The target is a thiol-disulfide isomerase/thioredoxin from Planococcus, and the sequence used here may be one domain of the full protein. The binding site combines a helical surface with a neighboring loop. The starting design is a helical minibinder of 93 residues. No binder described here has been made or assayed, and all structures and binding effects are computed.

Target sequence: MKSKGVVFVQQLATMDEVKLFEASPDLNFLYVLTTGCGVCHALLPQIEEVFAEYPNIQTRQVNAADISELAGHLSIFTAPVLILFSDGKEILREARFVHIDEFDQKIAKIYKGFYS

Starting binder sequence: HRMTFEEAKKLYDKKFGSVKELEKKVEKLAKKGLSEEEIFDKVFEFIEKKAYKKYGKKFAEEFLKMAYILAKKLTDRFFEENPEYLELYELNQ

In silico complex, binder last:
């Protein structure tokens, strides 16, 4: 059962896992980080707090340093990158300098539209 | 409960010194023509280094959420209140 403060414990380790996650039905959220990224570590718990309010959204993280093809596949040039997929299609993207309240509002609108 | 900007300011004032030093740092960097993104990075790094210096690697990570909130919000507010510095950045590219 998910509860307040749910952590993105499941890391994707391979390009195939990333592609399968992207293509999963419904809403799926990917947090892309890299090794040694202080900003990534600072933002992640705040994003976890946001997604605690949206339990039907699957969440995963991936370390771009672990998958050499990832940056090219997802068009990543900074970290962290926040990507929401709907039925395999990217529908929202934020990077590094996130206005968290605005991001939450965007997620809330998408969630309401998808599950209402 | 997400940490608010006011809570982050109070935590910084309690553990590290006055938030006013961060406000002055944002202003100084903006006057040098740095972008919002560059200022965020420098302010975040400044707080991060203070946390590591004061509390060591083991406990410094407890303050990274505060550092993000302060770096982001102080920078955003400065440019909202002083939009002319967006033009200065563009002139210096």
């Amino acid at each position: 059962m998910k509860s307040k403060g749910v952590v993105f414990v499941q890391q994707l380790a391979t390009m195939d896992e990333v592609k399968l996650f992207e293509a999963s039905p419904d809403l799926n959220f990917l947090y892309v980080l890299t090794t040694g990224c202080g900003v990534c570590h600072a933002l992640l718990p705040q994003i976890e707090e946001v997604f605690a309010e949206y339990p039907n959204i699957q969440t995963r993280q991936v370390n771009a340093a672990d998958i050499s093809e990832l940056a090219g596949h997802l068009s990543i040039f900074t970290a962290p990158v926040l990507i929401l997929f709907s039925d395999g299609k990217e529908i929202l993207r934020e990077a590094r300098f996130v206005h968290i309240d605005e991001f939450d509002q965007k997620i809330a609108k998408i969630y309401k539209g998808f599950y209402s | 409960h997400r940490m608010t900007f006011e809570e982050a300011k109070k935590l910084y004032d309690k553990k590290f010194g006055s938030v006013k030093e961060l406000e002055k740092k944002v202003e100084k960097l903006a006057k040098k023509g740095l972008s919002e993104e560059e200022i965020f990075d420098k302010v975040f790094e400044f707080i991060e280094k203070k946390a590591y210096k004061k509390y060591g690697k083991k406990f410094a990570e407890e303050f990274l959420k505060m550092a993000y909130i302060l770096a982001k919000k102080l920078t955003d507010r400065f440019f909202e209140e002083n939009p002319e510095y967006l033009e200065l950045y563009e002139l210096n590219q």

On the target, the site comprises a helical stretch from Gly38 to Val50, the loop from Arg96 to His99, and the helical residues Ile100, Asp101 and Asp104. The binder meets it with helix 3 (Glu37, Phe40, Asp41 and Phe44), helix 4 (Leu64, Lys65, Tyr68, Ile69 and Lys72) and Arg2 in its N-terminal loop. Each step changes the baseline, meaning the best design so far, and is compared with it.

Step 1 changes Lys65 to Val and Phe78 to Tyr, both in helix 4. The predicted verdict is an improved binder. Lys65 lies against the target's Gln46 and forms a salt bridge with its Glu49. Val65 gives up that bridge, keeps Gln46 and adds Pro45, whose nonpolar ring plausibly suits a compact hydrocarbon side chain. Position 78 has no lasting contact with the target as either residue. The pair does not separate the two effects, and both changes enter the baseline.

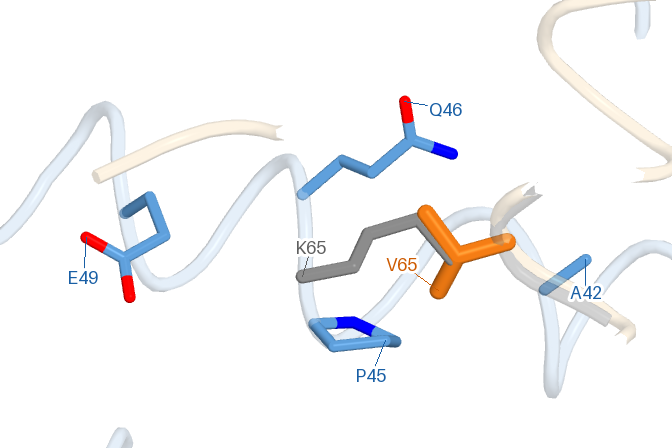
Lys65 to Val near the target's Pro45, Gln46 and Glu49, with the old side chain in gray, the new one in orange and target residues in blue. Throughout, dashed lines are the polar contacts of just the one model drawn; a bond that most other predictions lack is treated as absent in the text.

Step 2 changes Phe44 to Trp and Leu64 to Pro. It would seem that this leaves predicted affinity far lower. Trp44 still covers the target's Gly38, Val39 and Ala42, and Pro64 still touches Ala42. However, binder residues Asp41, Val65 and Ile69 lose contact with the target's Phe97, Pro45 and Gln46, respectively. Proline may distort helix 4, or the larger ring may displace the binder. The baseline stays.

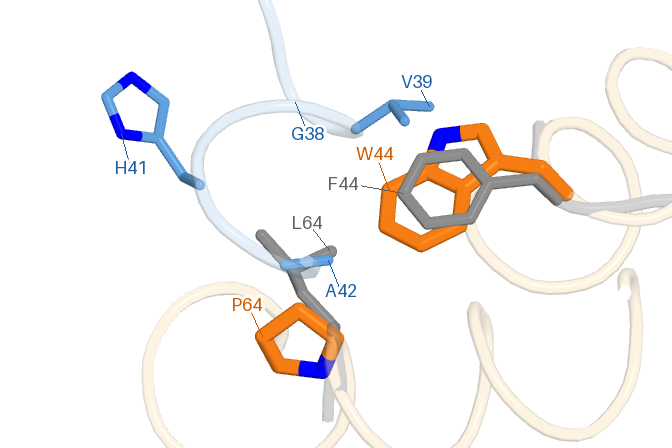
Phe44 to Trp and Leu64 to Pro, with the target's Gly38, Val39, His41 and Ala42.

Step 3 changes Phe44 to Leu and Lys72 to Arg. Modelled engagement with the target likely fades sharply, and no reliable bound arrangement emerges. In the baseline, Phe44 lays a flat ring over the target's Gly38, Val39 and Ala42, while Lys72 runs along its Phe97 and Val98. Leucine may cover the first patch poorly, or arginine's broader tip may crowd the second.

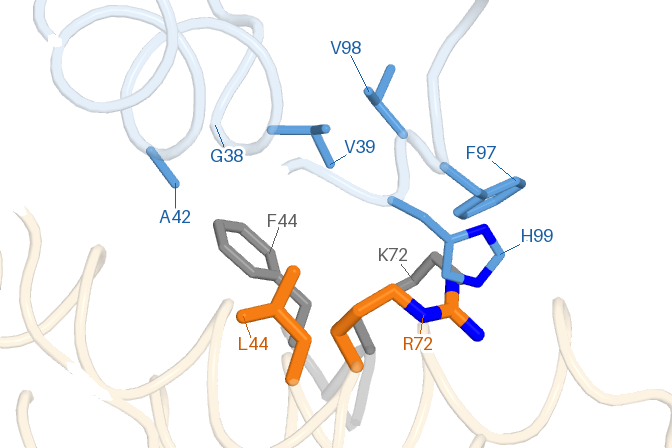
Phe44 to Leu and Lys72 to Arg, with the target's Gly38, Val39, Ala42 and Phe97 to His99.

Step 4 changes Glu37 to Trp and Phe44 to Met. The computed result is much weaker binding, again without a dependable placement. Tryptophan adds bulk where Glu37 rests against the target's Phe97, and methionine exchanges a rigid ring for a flexible chain. Every variant lacking Phe44 fares badly, which suggests a shape preference, although each also carries a second change.

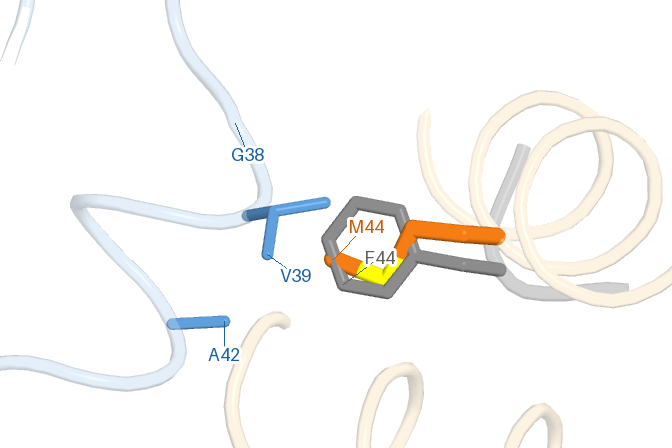
Phe44 to Met beside the target's Gly38, Val39 and Ala42.

Step 5 changes His1 to Asn. For this binder, the change is predicted to hinder binding. The backbone of His1 forms a hydrogen bond with the target's Glu49, whereas Asn1 only grazes that residue. The binder's Ile69 also loses the target's Gln46. Because the lost bond involves the backbone, the side chain probably acts indirectly, by positioning the N-terminus.

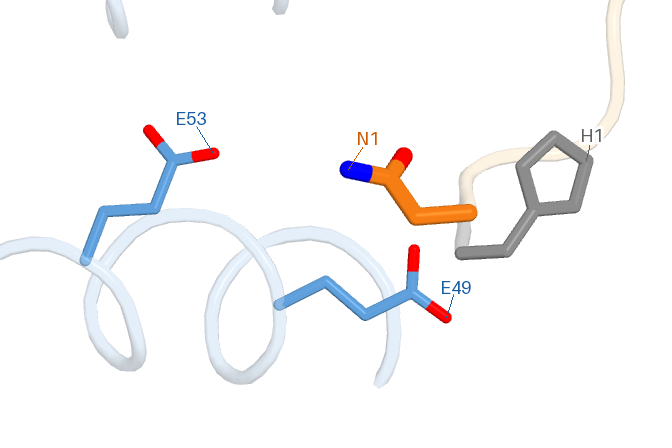
His1 to Asn near the target's Glu49 and Glu53.

Step 6 changes Val65 to Glu. The predicted verdict is a severely impaired binder. Glu65 retains the target's Gln46 but loses Pro45, and its negative charge may be unwelcome near Glu49. Contacts shift elsewhere too: the binder's Glu61 and Leu64 reach the target's His41, and Glu36 takes up the contact with its Phe97 that Asp41 loses. The binder's Arg2 leaves the target's Val50 and Ile100.

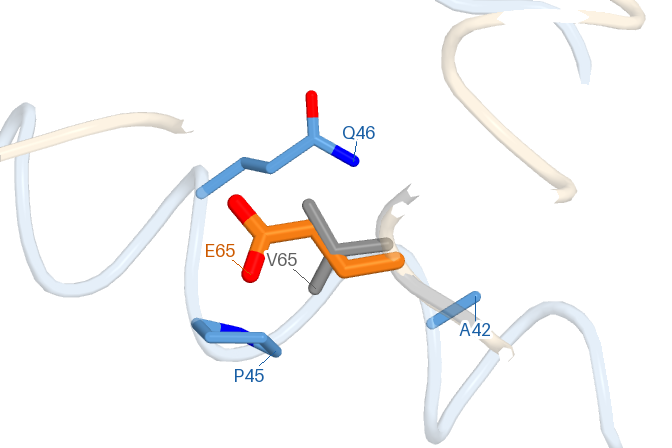
Val65 to Glu with the target's Ala42, Pro45 and Gln46.

Step 7 changes Glu61 to Leu in helix 4. It would seem that this raises predicted affinity. Glu61 has no persistent partner on the target, whereas Leu61 rests against its His41. A nonpolar side chain can cover a histidine ring without the cost of stripping water from a carboxylate, which may outweigh the accompanying loss of contact between the binder's Val65 and the target's Pro45. Leu61 joins Val65 and Tyr78 in the baseline.

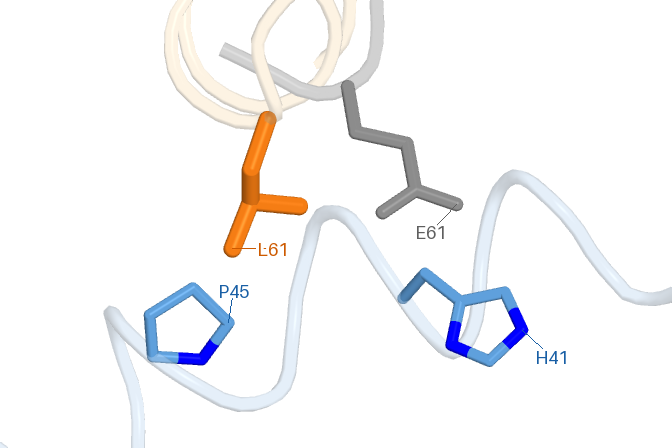
Glu61 to Leu with the target's His41 and Pro45.

Step 8 changes Tyr68 to His and Lys72 to Val. Modelled engagement likely remains about steady. Tyr68 contacts the target's Val39, Ala42 and Leu43 and hydrogen bonds to the backbone of Arg96 and Val98. Of these, His68 keeps only Ala42, while adding a hydrogen bond to Gln46. Val72 touches the target's Phe97 and His99 in place of Phe97 and Val98.

Further along helix 4, the binder's Lys73 gains a salt bridge with the target's Asp101, and Asp76 a hydrogen bond with its His99. These gains may offset the losses, which include the contacts of the binder's Arg2 with the target's Val50 and Ile100. Neither change is carried forward.

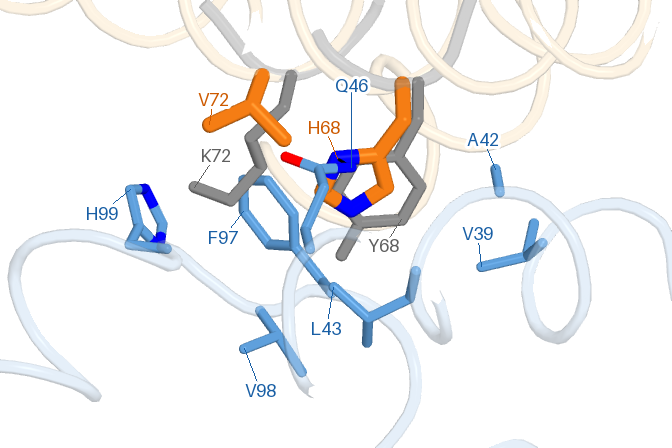
Tyr68 to His and Lys72 to Val, with the target's Val39, Ala42, Leu43, Gln46 and Phe97 to His99.

Step 9 changes Glu36 to Gln in helix 3. Computed binding is essentially unaltered. Neither side chain makes sustained contact with the target, so removing the charge probably matters little. The binder's Arg2 slips away from the target's Val50 at no evident cost, and the baseline keeps Glu36.

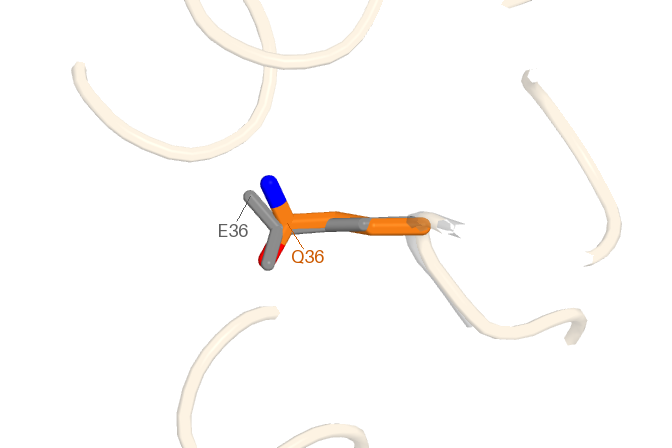
Glu36 to Gln, with no target residue close enough to be drawn.

Step 10 changes Leu22 to Val in helix 2. For this binder, the change is predicted to be roughly binding-neutral. Both residues lie outside the interface, and the smaller side chain appears tolerated. The binder's Arg2 again loses the target's Val50, suggesting that this contact alone is dispensable. Leu22 is retained.

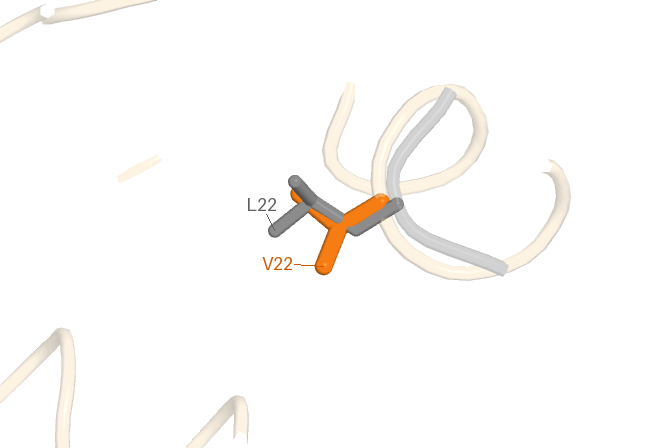
Leu22 to Val, with no target residue within drawing range.

Step 11 changes Arg2 to Lys and Leu64 to Ile. The predicted verdict is a greatly impaired binder, with no well-defined position on the target. In the baseline, Arg2 stretches past the target's Gln46, Glu49, Val50 and Ile100 and forms salt bridges with Asp101 and Asp104. Lysine keeps the charge but lacks the broad guanidinium group suited to bridging these carboxylates. Isoleucine branches nearer the backbone than leucine and may fit poorly against the target's Ala42. Either change could be responsible.

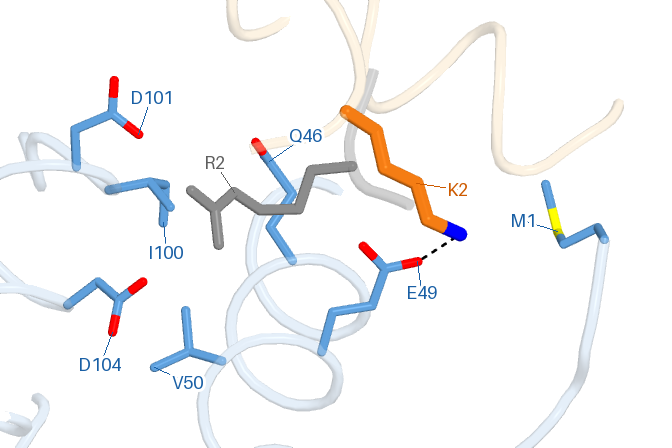
Arg2 to Lys among the target's Gln46, Glu49, Val50, Ile100, Asp101 and Asp104.

Step 12 changes Tyr68 to His alone. It would seem that predicted affinity falls steeply. His68 touches the target's Ala42 and Leu43 but loses Val39 and the backbone hydrogen bonds to Arg96 and Val98, while the binder's Lys72 picks up the target's His99. Histidine is probably too short to span helix and loop as tyrosine does. Since step 8 differs only by Val72, that residue appears to compensate, perhaps by allowing the alternative polar contacts seen there.

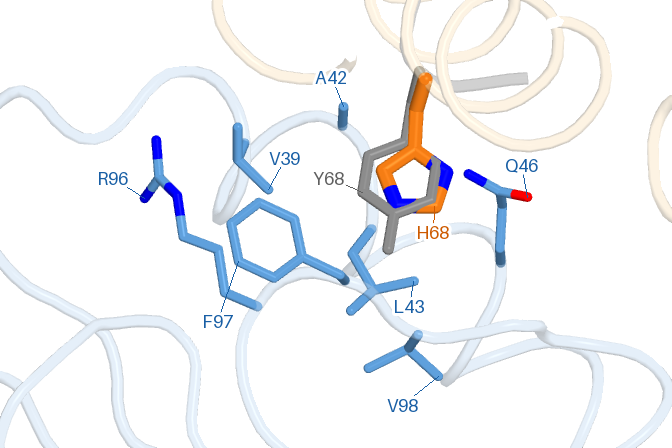
Tyr68 to His with the target's Val39, Ala42, Leu43, Gln46 and Arg96 to Val98.

Step 13 changes Val65 back to Lys. Modelled engagement likely fades substantially. Lys65 restores the salt bridge with the target's Glu49 and touches Pro45 as well as Gln46. The binder's Leu61 also gains the target's Pro45, while Arg2 loses its Gln46. The added contacts do not explain the decline. As glutamate also fares badly here, the position seems to prefer a compact, uncharged residue, which supports Val65 as a contributor in step 1.

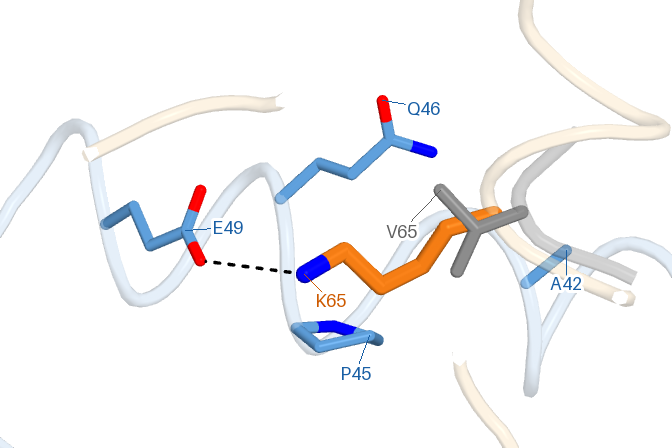
Val65 to Lys with the target's Ala42, Pro45, Gln46 and Glu49.

Step 14 changes Leu64 to Lys. The computed result is weaker binding. Lys64 preserves the contact with the target's Ala42, and the binder's Leu61 gains its Pro45, so the contacts offer no direct explanation. One possibility is that a flexible, charged side chain with no acidic partner shields this nonpolar spot less well than leucine.

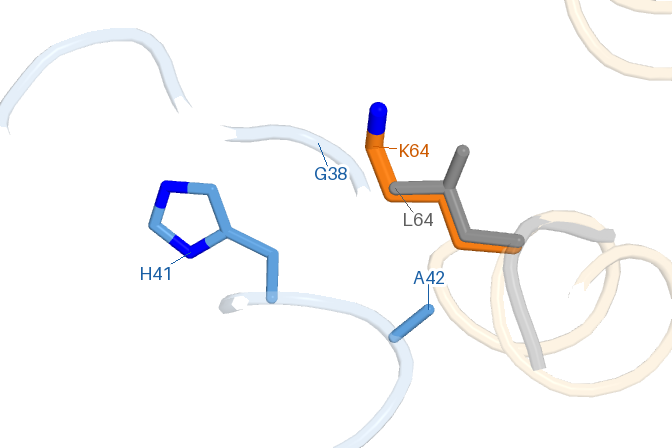
Leu64 to Lys beside the target's Gly38, His41 and Ala42.

Step 15 changes Asp41 to Gly. For this binder, the change is predicted to hinder binding severely. Asp41 forms a salt bridge with the target's Arg96 and leans against Phe97. Glycine does neither and may also loosen helix 3. The binder's Glu36 and Lys72 gain the target's Phe97 and His99, respectively, but these contacts apparently cannot compensate, and Ile69 loses the target's Gln46.

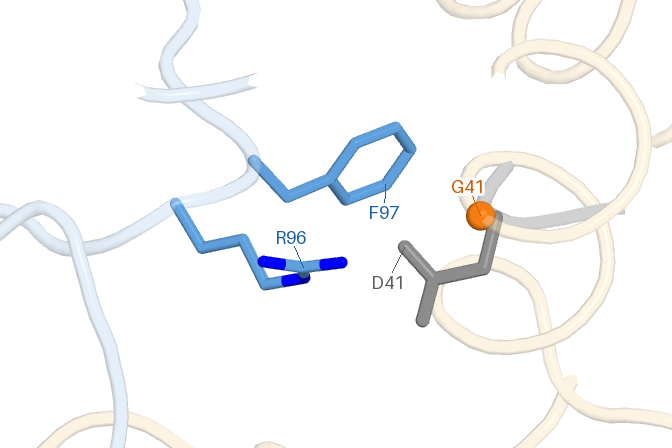
Asp41 to Gly with the target's Arg96 and Phe97.

Step 16 changes Val65 to Ile and Tyr68 to Ile. The predicted verdict is a much poorer binder, for which no credible complex is obtained. Ile68 lacks both the ring that meets the target's Val39, Ala42 and Leu43 and the hydroxyl that can bond to its loop backbone. This loss is a plausible cause, but the added bulk of Ile65 beside the target's Gln46 is not tested separately.

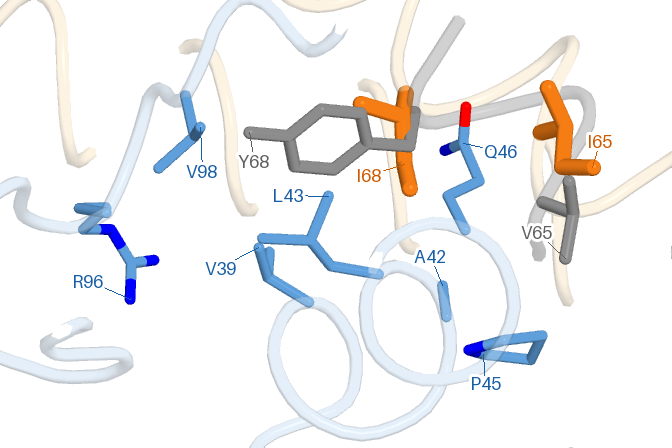
Val65 to Ile and Tyr68 to Ile, with the target's Val39, Ala42, Leu43, Pro45, Gln46, Arg96 and Val98.

Step 17 changes Leu64 to Val and Val65 to Lys. It would seem that this leaves predicted affinity far lower, and the binder's placement becomes uncertain. Lys65 alone produces a large decline in step 13 and could account for much of this one. The shorter Val64 may also cover the target's Ala42 less well.

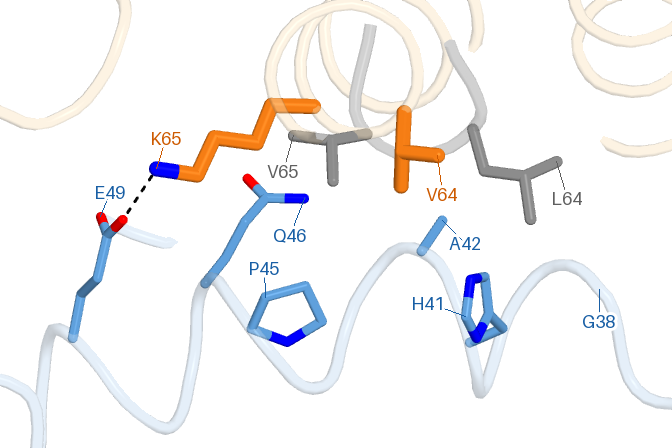
Leu64 to Val and Val65 to Lys, with the target's Gly38, His41, Ala42, Pro45, Gln46 and Glu49.

Step 18 changes Val65 to Ile and Tyr68 to Trp. Modelled engagement likely fades markedly. Ile65 touches the target's Pro45 and Gln46. Trp68 keeps Ala42 and Leu43 and reaches Ile100, but gives up Val39 and the hydrogen bonds to the loop backbone. New hydrogen bonds form from the binder's Arg2 backbone to the target's Glu49 and from Lys72 to its His99, while Asp41 and Ile69 lose nonpolar contacts. Aromatic bulk appears insufficient without a well-placed hydroxyl, although Ile65 may share responsibility.

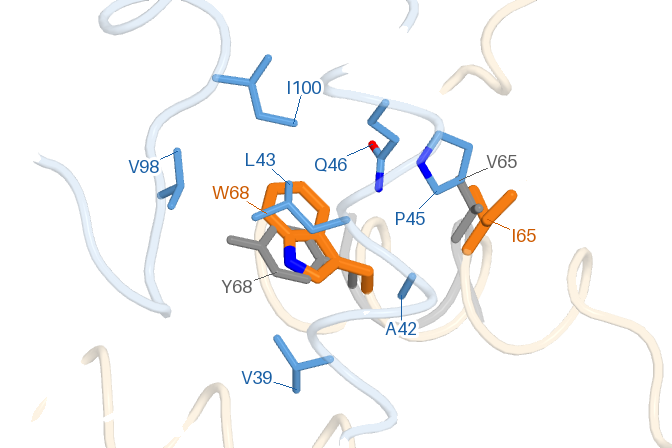
Val65 to Ile and Tyr68 to Trp, with the target's Val39, Ala42, Leu43, Pro45, Gln46, Val98 and Ile100.

Step 19 changes Leu61 back to Glu and Tyr68 to Asn. Computed binding is much weaker. Glu61 still touches the target's His41, though now with a charged side chain. Asn68 retains Ala42 and hydrogen bonds to Gln46, but no longer reaches Val39, Leu43 or the loop backbone. Step 7 already favors leucine at position 61, so both changes probably contribute.

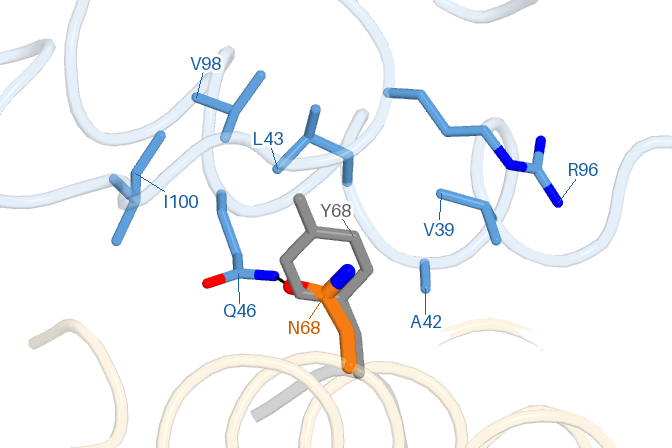
Tyr68 to Asn with the target's Val39, Ala42, Leu43, Gln46, Arg96, Val98 and Ile100.

The best design overall is the baseline from step 7, which carries Glu61 to Leu, Lys65 to Val and Phe78 to Tyr. It is predicted to bind better than the starting design, and its interface is modelled with confidence.

Final binder sequence: HRMTFEEAKKLYDKKFGSVKELEKKVEKLAKKGLSEEEIFDKVFEFIEKKAYKKYGKKFALEFLVMAYILAKKLTDRYFEENPEYLELYELNQ

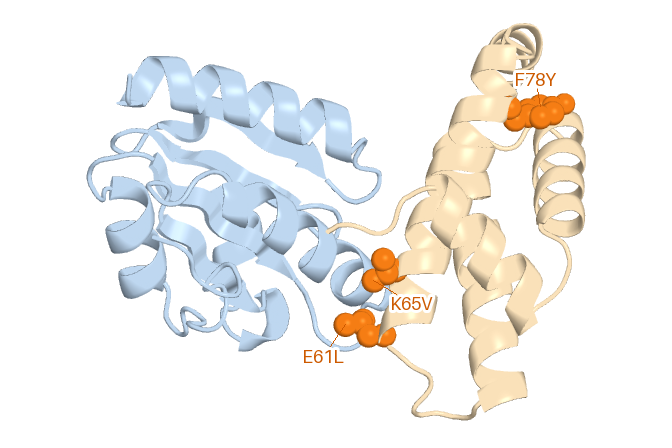
The final complex, with the target in pale blue, the binder in pale orange and the side chains that differ from the start as orange spheres.

The predictions favor a binder that covers the target's helical patch with nonpolar side chains and ties into the adjacent loop. Tyr68 does both, placing its ring against the target's Val39, Ala42 and Leu43 and hydrogen bonding to the backbone of Arg96 and Val98. Around it, the favored binder residues are Phe44 over the target's Gly38, Val39 and Ala42, Leu61 at its His41, Leu64 at its Ala42 and a compact Val65 at its Gln46. The binder's Phe40 and Ile69 extend this surface but were never varied.

At the edges, the predictions favor Asp41 paired with the target's Arg96, Arg2 reaching its Asp101 and Asp104, and His1 beside its Glu49. The evidence for Arg2 and Phe44 comes only from paired changes, and binder positions 22 and 36 tolerate the conservative changes tried. The predictions argue against either charge at binder position 65, even when it makes a salt bridge, and against lysine at 64 and glycine at 41. They also disfavor replacing Tyr68, whose loss is offset only when His68 is combined with Val72.